# A minibinder against a Flavobacterium DUF2141 domain-containing protein

Target sequence: MKTRLTILLSVLVCSVYGQKHNLTITLPNIKNSDGGIHVSVYDSKNKSSFTKIGYEFKVIDFKNDGVKGRYVIKNLPEGEYAIAIYHDENGDKKCNTNLIGIPKEGYGFTRLEKVWSIPKFDECKVLLNKNLSVPINLIY

Starting binder sequence: EEYSYHEMMVMMHIMKKEMPKDEFKRFIKRMQKMVKEGKEKGNEKEVRREVYRKMYKAYKEVQKEAAQ

Computed backbone of the complex, before any changes:
């Protein structure tokens, strides 16, 4: 009796707390297959810090697979996320601290096709409550 | 404190779109020169903060002019 209750409680807690999903990014208008794709994931805990270095929930660098690439961000907890992305054509992962040779490659954010000002989290957020695939149109 | 690469990309895109081409190129070259000199002198962190401030100021000026 006690052992079954303890196991049941543990399973229930893990099930609620451990629900995680994959968020796949596609880049249908990426112009080449060179370099890499730098992905910055922000969660809703620090909305006012959206786009700031050091406040990312996760940072992932992918190889650029061109227009057919699927960039899977695995095992994200359920919640709201905003994604900021750029095409790192030369593969220099130190670009976040170096302005020299800022590339002509695309950058983008979830939900935004055009950018007029530095975006806010709520303009870019997507709800992740199941596995999700979201296109990002890069701005060149 | 720390500038964001994404913020810099947005600011540069808007300035590139809204500024005269030659003015934009000269501004970017000045910023690149400042960063290069900061790297050589070992004060890169302070120089990058100054570059960010200059970029942000220019970006805001461009936005103000575009809204007129």
């Amino acid at each position: 009796m006690k052992t079954r209750l303890t196991i049941l409680l543990s399973v229930l807690v893990c099930s609620v707390y451990g629900q995680k999903h994959n968020l796949t990014i596609t880049l249908p208008n990426i112009k080449n297959s060179d370099g890499g794709i730098h992905v910055s994931v922000y969660d809703s805990k620090n909305k006012s810090s959206f786009t700031k270095i050091g406040y990312e929930f996760k940072v992932i660098d992918f190889k650029n697979d061109g227009v057919k690439g699927r960039y899977v961000i695995k095992n994200l907890p359920e919640g709201e996320y905003a994604i900021a992305i750029y095409h790192d054509e030369n593969g220099d992962k130190k670009c976040n601290t170096n302005l020299i040779g800022i590339p002509k490659e695309g950058y983008g954010f979830t939900r935004l096709e055009k950018v007029w000002s530095i975006p806010k989290f709520d303009e870019c957020k997507v709800l992740l409550n199941k596995n999700l695939s979201v296109p990002i149109n890069l701005i060149y | 404190e720390e500038y964001s690469y994404h913020e810099m990309m947005v600011m540069m895109h808007i300035m590139k779109k809204e500024m005269p081409k030659d003015e934009f190129k000269r501004f970017i070259k000045r910023m690149q020169k400042m960063v290069k000199e900061g790297k050589e002198k070992g004060n890169e962190k302070e120089v990058r903060r100054e570059v960010y401030r200059k970029m942000y100021k220019a970006y805001k000026e461009v936005q103000k002019e575009a809204a007129q």

The site on this DUF2141 protein combines strand residues, including Ala84, Tyr86, Tyr107 and Phe109, with loops carrying Thr51 to Ile53, Leu99 to Pro103 and Val115 to Ile118. The 68-residue binder lays helix 1 across this largely hydrophobic surface, while helices 2 and 3 meet the loops.

All structures and outcomes here are computed predictions, not measurements. Each design mutates the best binder so far, which we call the reference.

## Helix 1 and the target's strands

The first design changes tyrosine 5 to proline, and the computed outcome against the start is positive for binding. Tyr5 rests on the target's Tyr86 and Cys95; proline keeps Tyr86 and trades Cys95 for Ile53, while binder His6 gains a hydrogen bond to target Ser40. Proline often suits a helix's first turn and may steady this one. This becomes the reference.

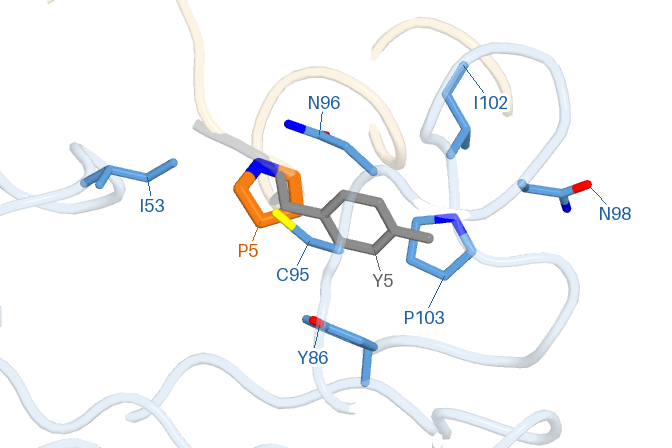
Tyrosine 5 to proline, with the old side chain gray, the new one orange and target residues, including Ile53, Tyr86 and Cys95, blue. Each close-up shows one of several predicted models, with close polar atoms joined by dashes; the text follows the consensus of the predictions, so the two can differ.

The short version for serine 4 to tyrosine, methionine 8 to threonine, histidine 13 to phenylalanine and arginine 48 to glutamine: worse predicted binding. The hydrogen bonds from Ser4 and Arg48 to the target backbone, at Thr51 and Ile100 respectively, disappear, position 8 leaves target Ile102, and the binder shifts. Phe13 retains histidine's partners, but no single mutation can be blamed or cleared.

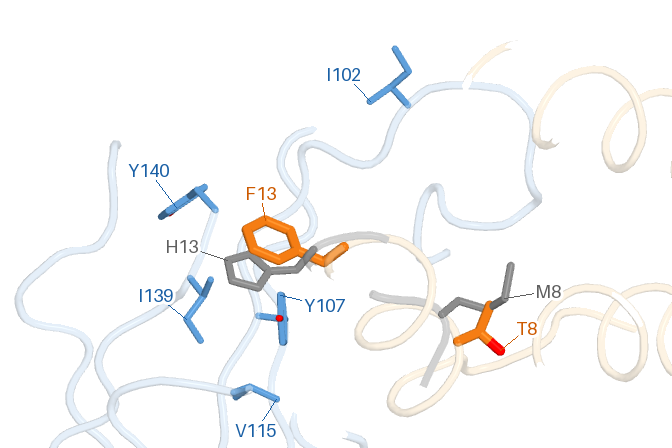
Histidine 13 to phenylalanine and methionine 8 to threonine, with target Ile102, Tyr107 and Ile139.

In this binder, histidine 6 to leucine, glutamate 7 to glutamine, isoleucine 28 to methionine and glutamine 32 to glutamate leave predicted binding about the same. Leu6 gives up the target's Ser40 and Phe109, and Gln7 the salt bridge to its Lys52. New helix 2 packing against target Ile100 may compensate. The reference stays.

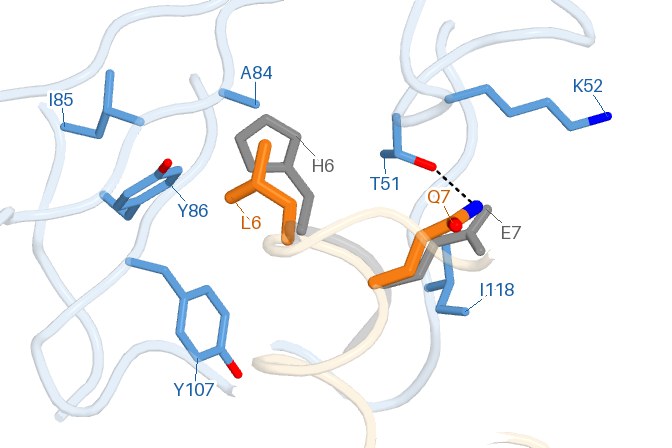
Histidine 6 to leucine and glutamate 7 to glutamine, with target Thr51, Lys52, Ala84 and Tyr86.

## Between the target's Thr51 and Ile118 loops

Against the target, the glutamate 7 to tyrosine variant is predicted to perform worse than the reference. Glu7 spans two target loops, hydrogen bonding to Thr51, pairing with Lys52 and leaning on Ile118. Tyrosine keeps only Ile118, so its bulky ring seems poorly suited to the polar side of this gap.

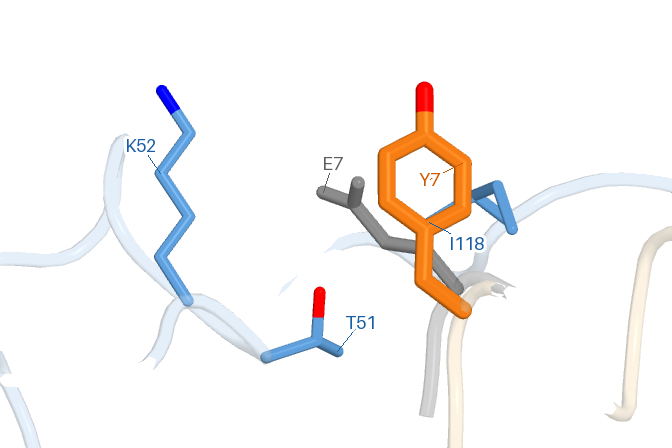
Glutamate 7 to tyrosine, with target Thr51, Lys52 and Ile118.

Once histidine 6 to leucine, methionine 8 to phenylalanine, methionine 11 to phenylalanine and isoleucine 14 to valine are in the sequence, affinity is expected to be lower. Leu6 again misses target Ser40 and Phe109, and Phe8 finds no lasting partner. Phe11 and Val14 keep their predecessors' contacts, but binder Tyr59 stops packing against target Ile118, perhaps crowded by the new ring at 11.

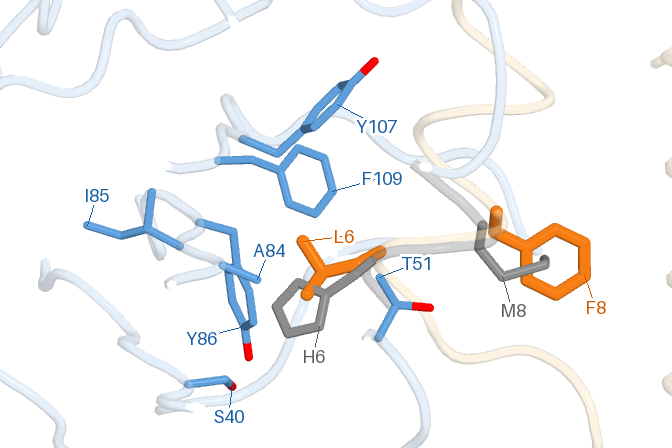
Histidine 6 to leucine and methionine 8 to phenylalanine, with target Ser40, Ala84, Tyr86 and Phe109.

Introduced together, tyrosine 3 to glutamine, serine 4 to alanine, glutamate 7 to asparagine and arginine 48 to asparagine are a predicted setback for binding. Gln3 makes a main-chain hydrogen bond with target Ile53, and Asn7 still bonds to target Thr51, though the salt bridge goes. Alanine lacks serine's hydroxyl and asparagine lacks arginine's reach, so positions 4 and 48 release the target backbone, which may outweigh the gain.

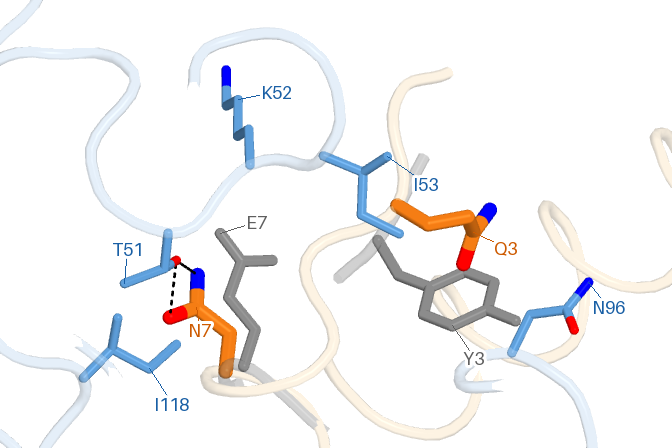
Glutamate 7 to asparagine and tyrosine 3 to glutamine, with target Thr51, Lys52 and Ile53.

## Along the aromatic surface

Computed against the reference, proline 5 to alanine is negative for binding. Alanine touches target Cys95 instead of Ile53 and Tyr86, and binder His6 loses its bond to target Ser40. Simply removing the original tyrosine's bulk therefore seems insufficient; proline's packing or rigidity probably contributes.

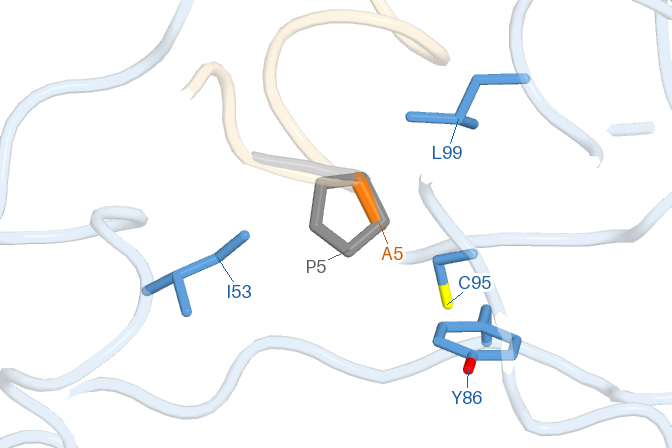
Proline 5 to alanine, with target Ile53, Tyr86 and Cys95.

For glutamate 7 to glutamine with valine 10 to isoleucine, the prediction in short is weaker binding. Val10 sits among the target's Tyr107, Phe109, Val115, Ser117 and Ile118, and isoleucine exchanges Ser117 for Pro119. The extra carbon may overfill a snug spot, although Gln7 also drops the salt bridge and the two effects cannot be separated.

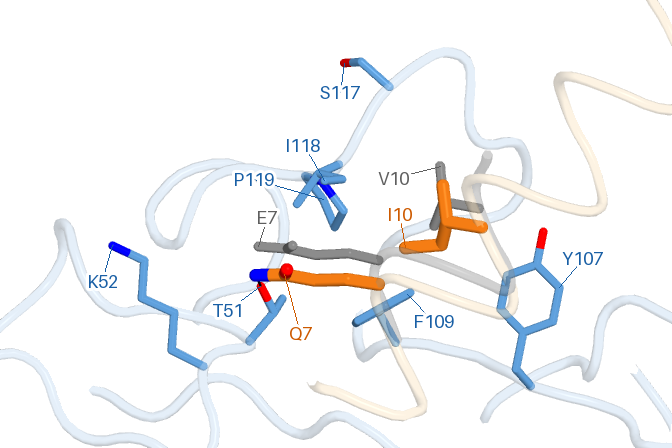
Valine 10 to isoleucine and glutamate 7 to glutamine, with target Lys52, Phe109, Ser117 and Pro119.

In this binder, combining glutamate 7 to tyrosine, valine 10 to isoleucine, isoleucine 14 to arginine and methionine 55 to histidine reduces modelled binding. Tyr7 again abandons target Thr51 and Lys52, and binder Tyr59 loses its hydrogen bond to target Ile118. Arg14 stays against target Trp116, while His55 is peripheral. New hydrogen bonds near the binder's N-terminus do not rescue a design that Tyr7 alone could have weakened.

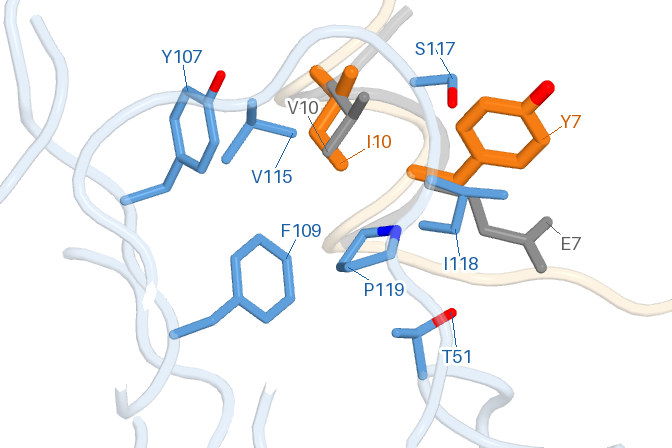
Valine 10 to isoleucine and glutamate 7 to tyrosine, with target Thr51, Tyr107, Phe109 and Ile118.

The histidine 13 to leucine variant is predicted to perform far worse than the reference. His13 lies against target Tyr107 and Ile139, which leucine only grazes. Binder Pro5, His6 and Val10 also lose packing, suggesting that the flat, polar histidine ring helps seat the whole helix.

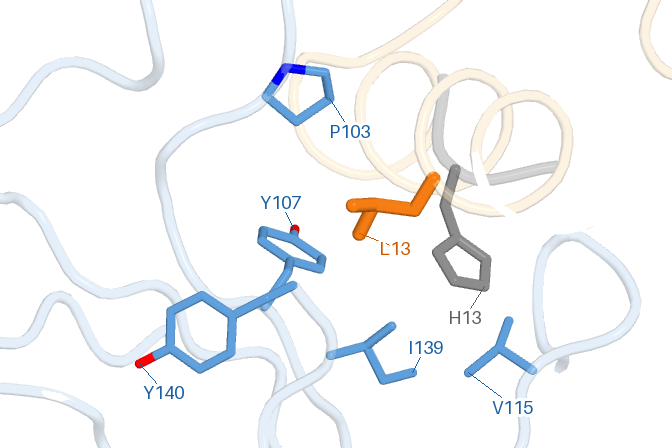
Histidine 13 to leucine, with target Tyr107, Ile139 and Tyr140.

With histidine 6 to valine, glutamate 7 to glutamine, lysine 17 to arginine and glutamine 32 to tyrosine in place, affinity is expected to be higher. Unlike leucine, Val6 keeps target Phe109 alongside Ala84 and Tyr86. Gln7 holds target Thr51, and position 32 stays on target Leu99. Where Lys17 has no lasting contact, arginine bonds to the target's Val115 backbone and lies against its Trp116, a natural fit for a flat guanidinium group. Binder His13 also gains a hydrogen bond to target Tyr107. No mutation earns sole credit, but this combination manages without the bonds to target Ser40 and Lys52, and it becomes the reference.

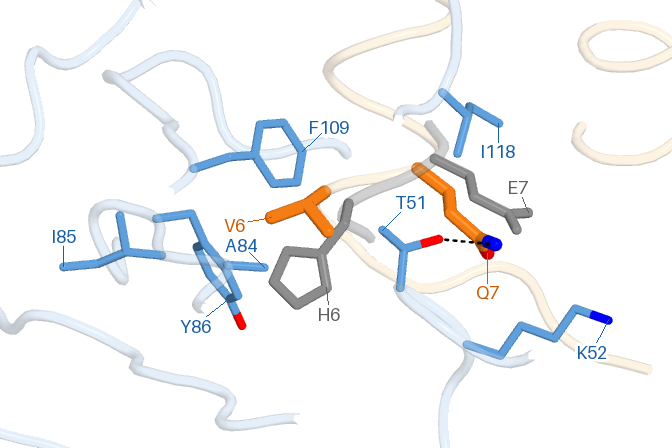
Histidine 6 to valine and glutamate 7 to glutamine, with target Thr51, Ala84, Tyr86 and Phe109.

## The flanking loops around target Ile102 and Trp116

Introduced into this binder, methionine 8 to aspartate and methionine 31 to leucine are a large predicted setback. Position 8 loses target Ile102 and binder Gln7 packs less against target Thr51, while position 31 only skims target Ile100 either way. A short carboxylate near a hydrophobic loop may be costly to desolvate, though the contacts alone do not explain so large a drop.

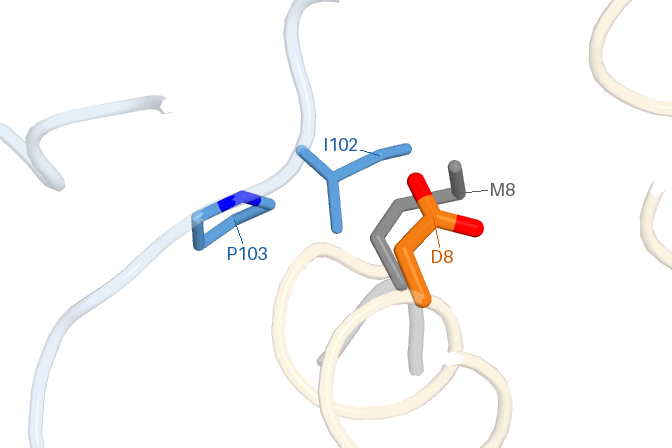
Methionine 8 to aspartate, with target Ile102 and Pro103.

Computed against the reference, isoleucine 14 to valine is essentially flat for binding. The shorter side chain draws back from target Val115, Trp116 and Ser117, while binder Val10 picks up Ser117, possibly compensating. Ile14 is retained.

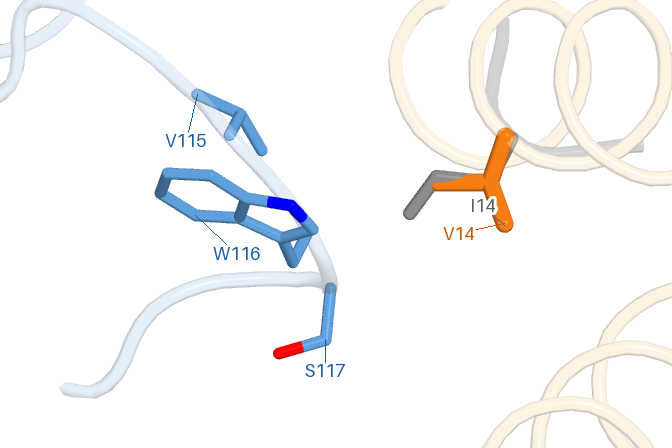
Isoleucine 14 to valine, with target Val115, Trp116 and Ser117.

The short version for methionine 8 to lysine, lysine 36 to glutamate, glutamate 50 to lysine and tyrosine 52 to tryptophan: better predicted binding. Lys8 just brushes target Asn96, and binder Met12 takes over the packing against target Ile102. The other mutated positions, in helices 2 and 3, have no persistent target contact before or after, so the gain is largely unexplained. All four mutations carry forward.

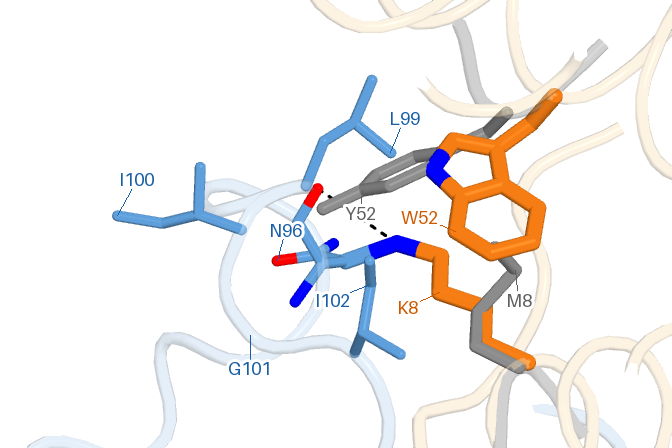
Tyrosine 52 to tryptophan and methionine 8 to lysine, with target Asn96, Leu99 and Ile102.

In this binder, tyrosine 32 to lysine with glutamine 63 to leucine boosts predicted binding. Lys32 largely withdraws from target Leu99 and Ile100. On helix 3, Leu63 replaces a hydrogen bond to the target's Trp116 backbone with packing against its Ser117, which binder Val10 regains and Ile14 loses. Nonpolar cover may suit this loop, but neither mutation is tested alone. This is the new reference.

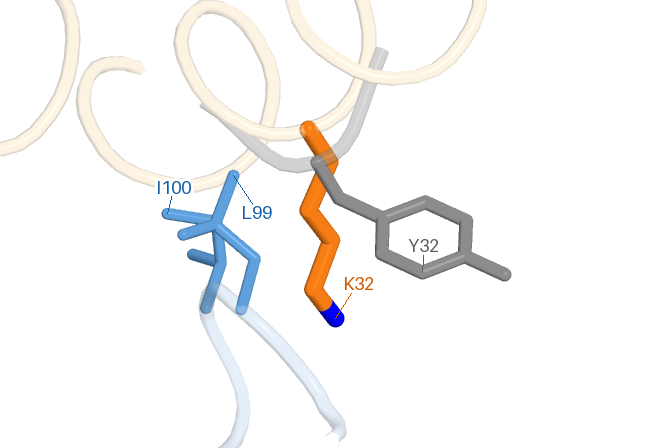
Tyrosine 32 to lysine, with target Leu99 and Ile100.

## Around the target's Tyr86 and Pro103

A design with proline 5 to asparagine, methionine 12 to isoleucine, lysine 32 to glutamine and lysine 50 to glutamate is predicted to perform on par with the reference. Asn5 stays against target Tyr86 and adds a hydrogen bond to it, and Gln32 meets target Ile100. Ile12, however, lets go of target Ile102, while position 50 still has no partner. The gains and losses may cancel, and the reference stands.

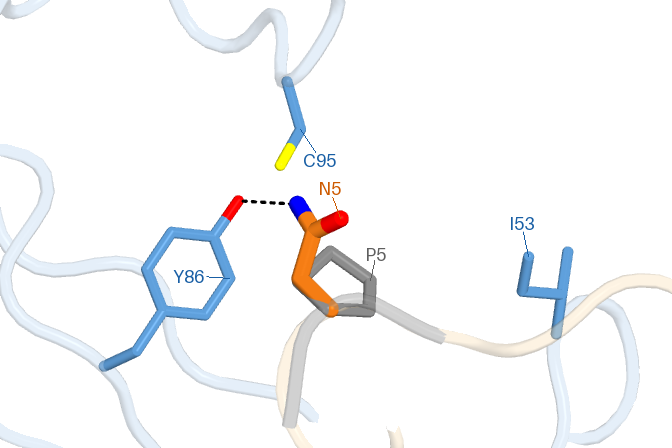
Proline 5 to asparagine, with target Ile53, Tyr86 and Cys95.

Once serine 4 to glycine, methionine 9 to aspartate, lysine 16 to valine and arginine 48 to lysine are in the sequence, predicted affinity is far lower. Met9 stretches across target Tyr86, Pro103, Gly106 and Tyr107; aspartate reaches only Pro103 and Tyr107 and brings charge into a nonpolar patch. Gly4 forfeits the bond to target Thr51. These are the likelier causes, since positions 16 and 48 make little or no contact here.

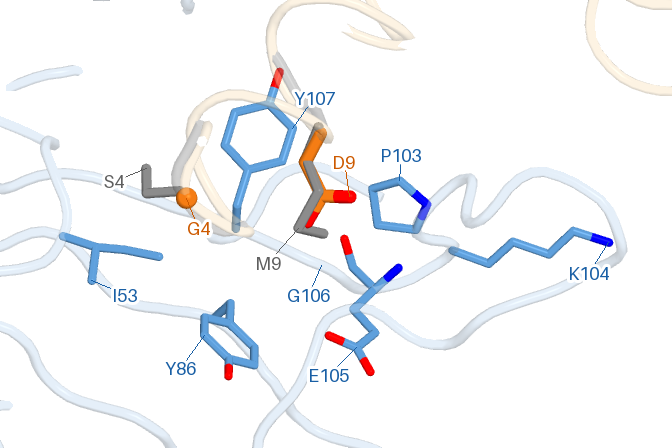
Methionine 9 to aspartate and serine 4 to glycine, with target Ile53, Tyr86, Pro103 and Tyr107.

## The interface as a whole

The best design overall is the one that introduces Lys32 and Leu63: EEYSPVQKMVMMHIMKREMPKDEFKRFIKRMKKMVEEGKEKGNEKEVRRKVWRKMYKAYKEVLKEAAQ

It also inherits Pro5, Val6, Gln7, Lys8, Arg17, Glu36, Lys50 and Trp52. Its predicted binding is far better than the starting design's, and its interface is modelled with confidence.

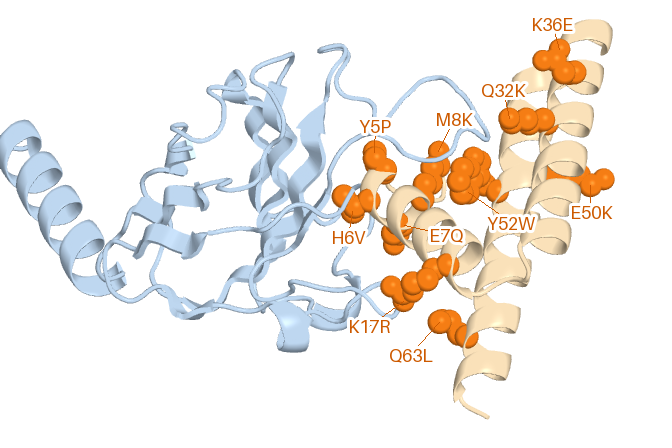
The final complex, with the target pale blue, the binder pale orange and side chains that differ from the start as orange spheres.

The predictions favor a binder whose first helix carries the interface on a closely fitted hydrophobic face. That means compact valines at 6 and 10 against target Phe109, a long nonpolar Met9 between target Tyr86 and Tyr107, and a methionine covering target Ile102. Proline suits position 5, with asparagine tolerated in one combination, and position 14 accepts isoleucine or valine.

Around that face, they favor well-placed hydrogen bonds: Ser4 and Gln7 to target Thr51, His13 to target Tyr107, and Arg17 and Tyr59 to the target backbone at Val115 and Ile118, with Leu63 packing alongside.

They argue most directly against tyrosine or alanine at 5, tyrosine at 7 and especially leucine at 13. Aspartate at 8 or 9, isoleucine at 10 and replacing Ser4 also look worth avoiding, although that evidence comes only from designs with several mutations.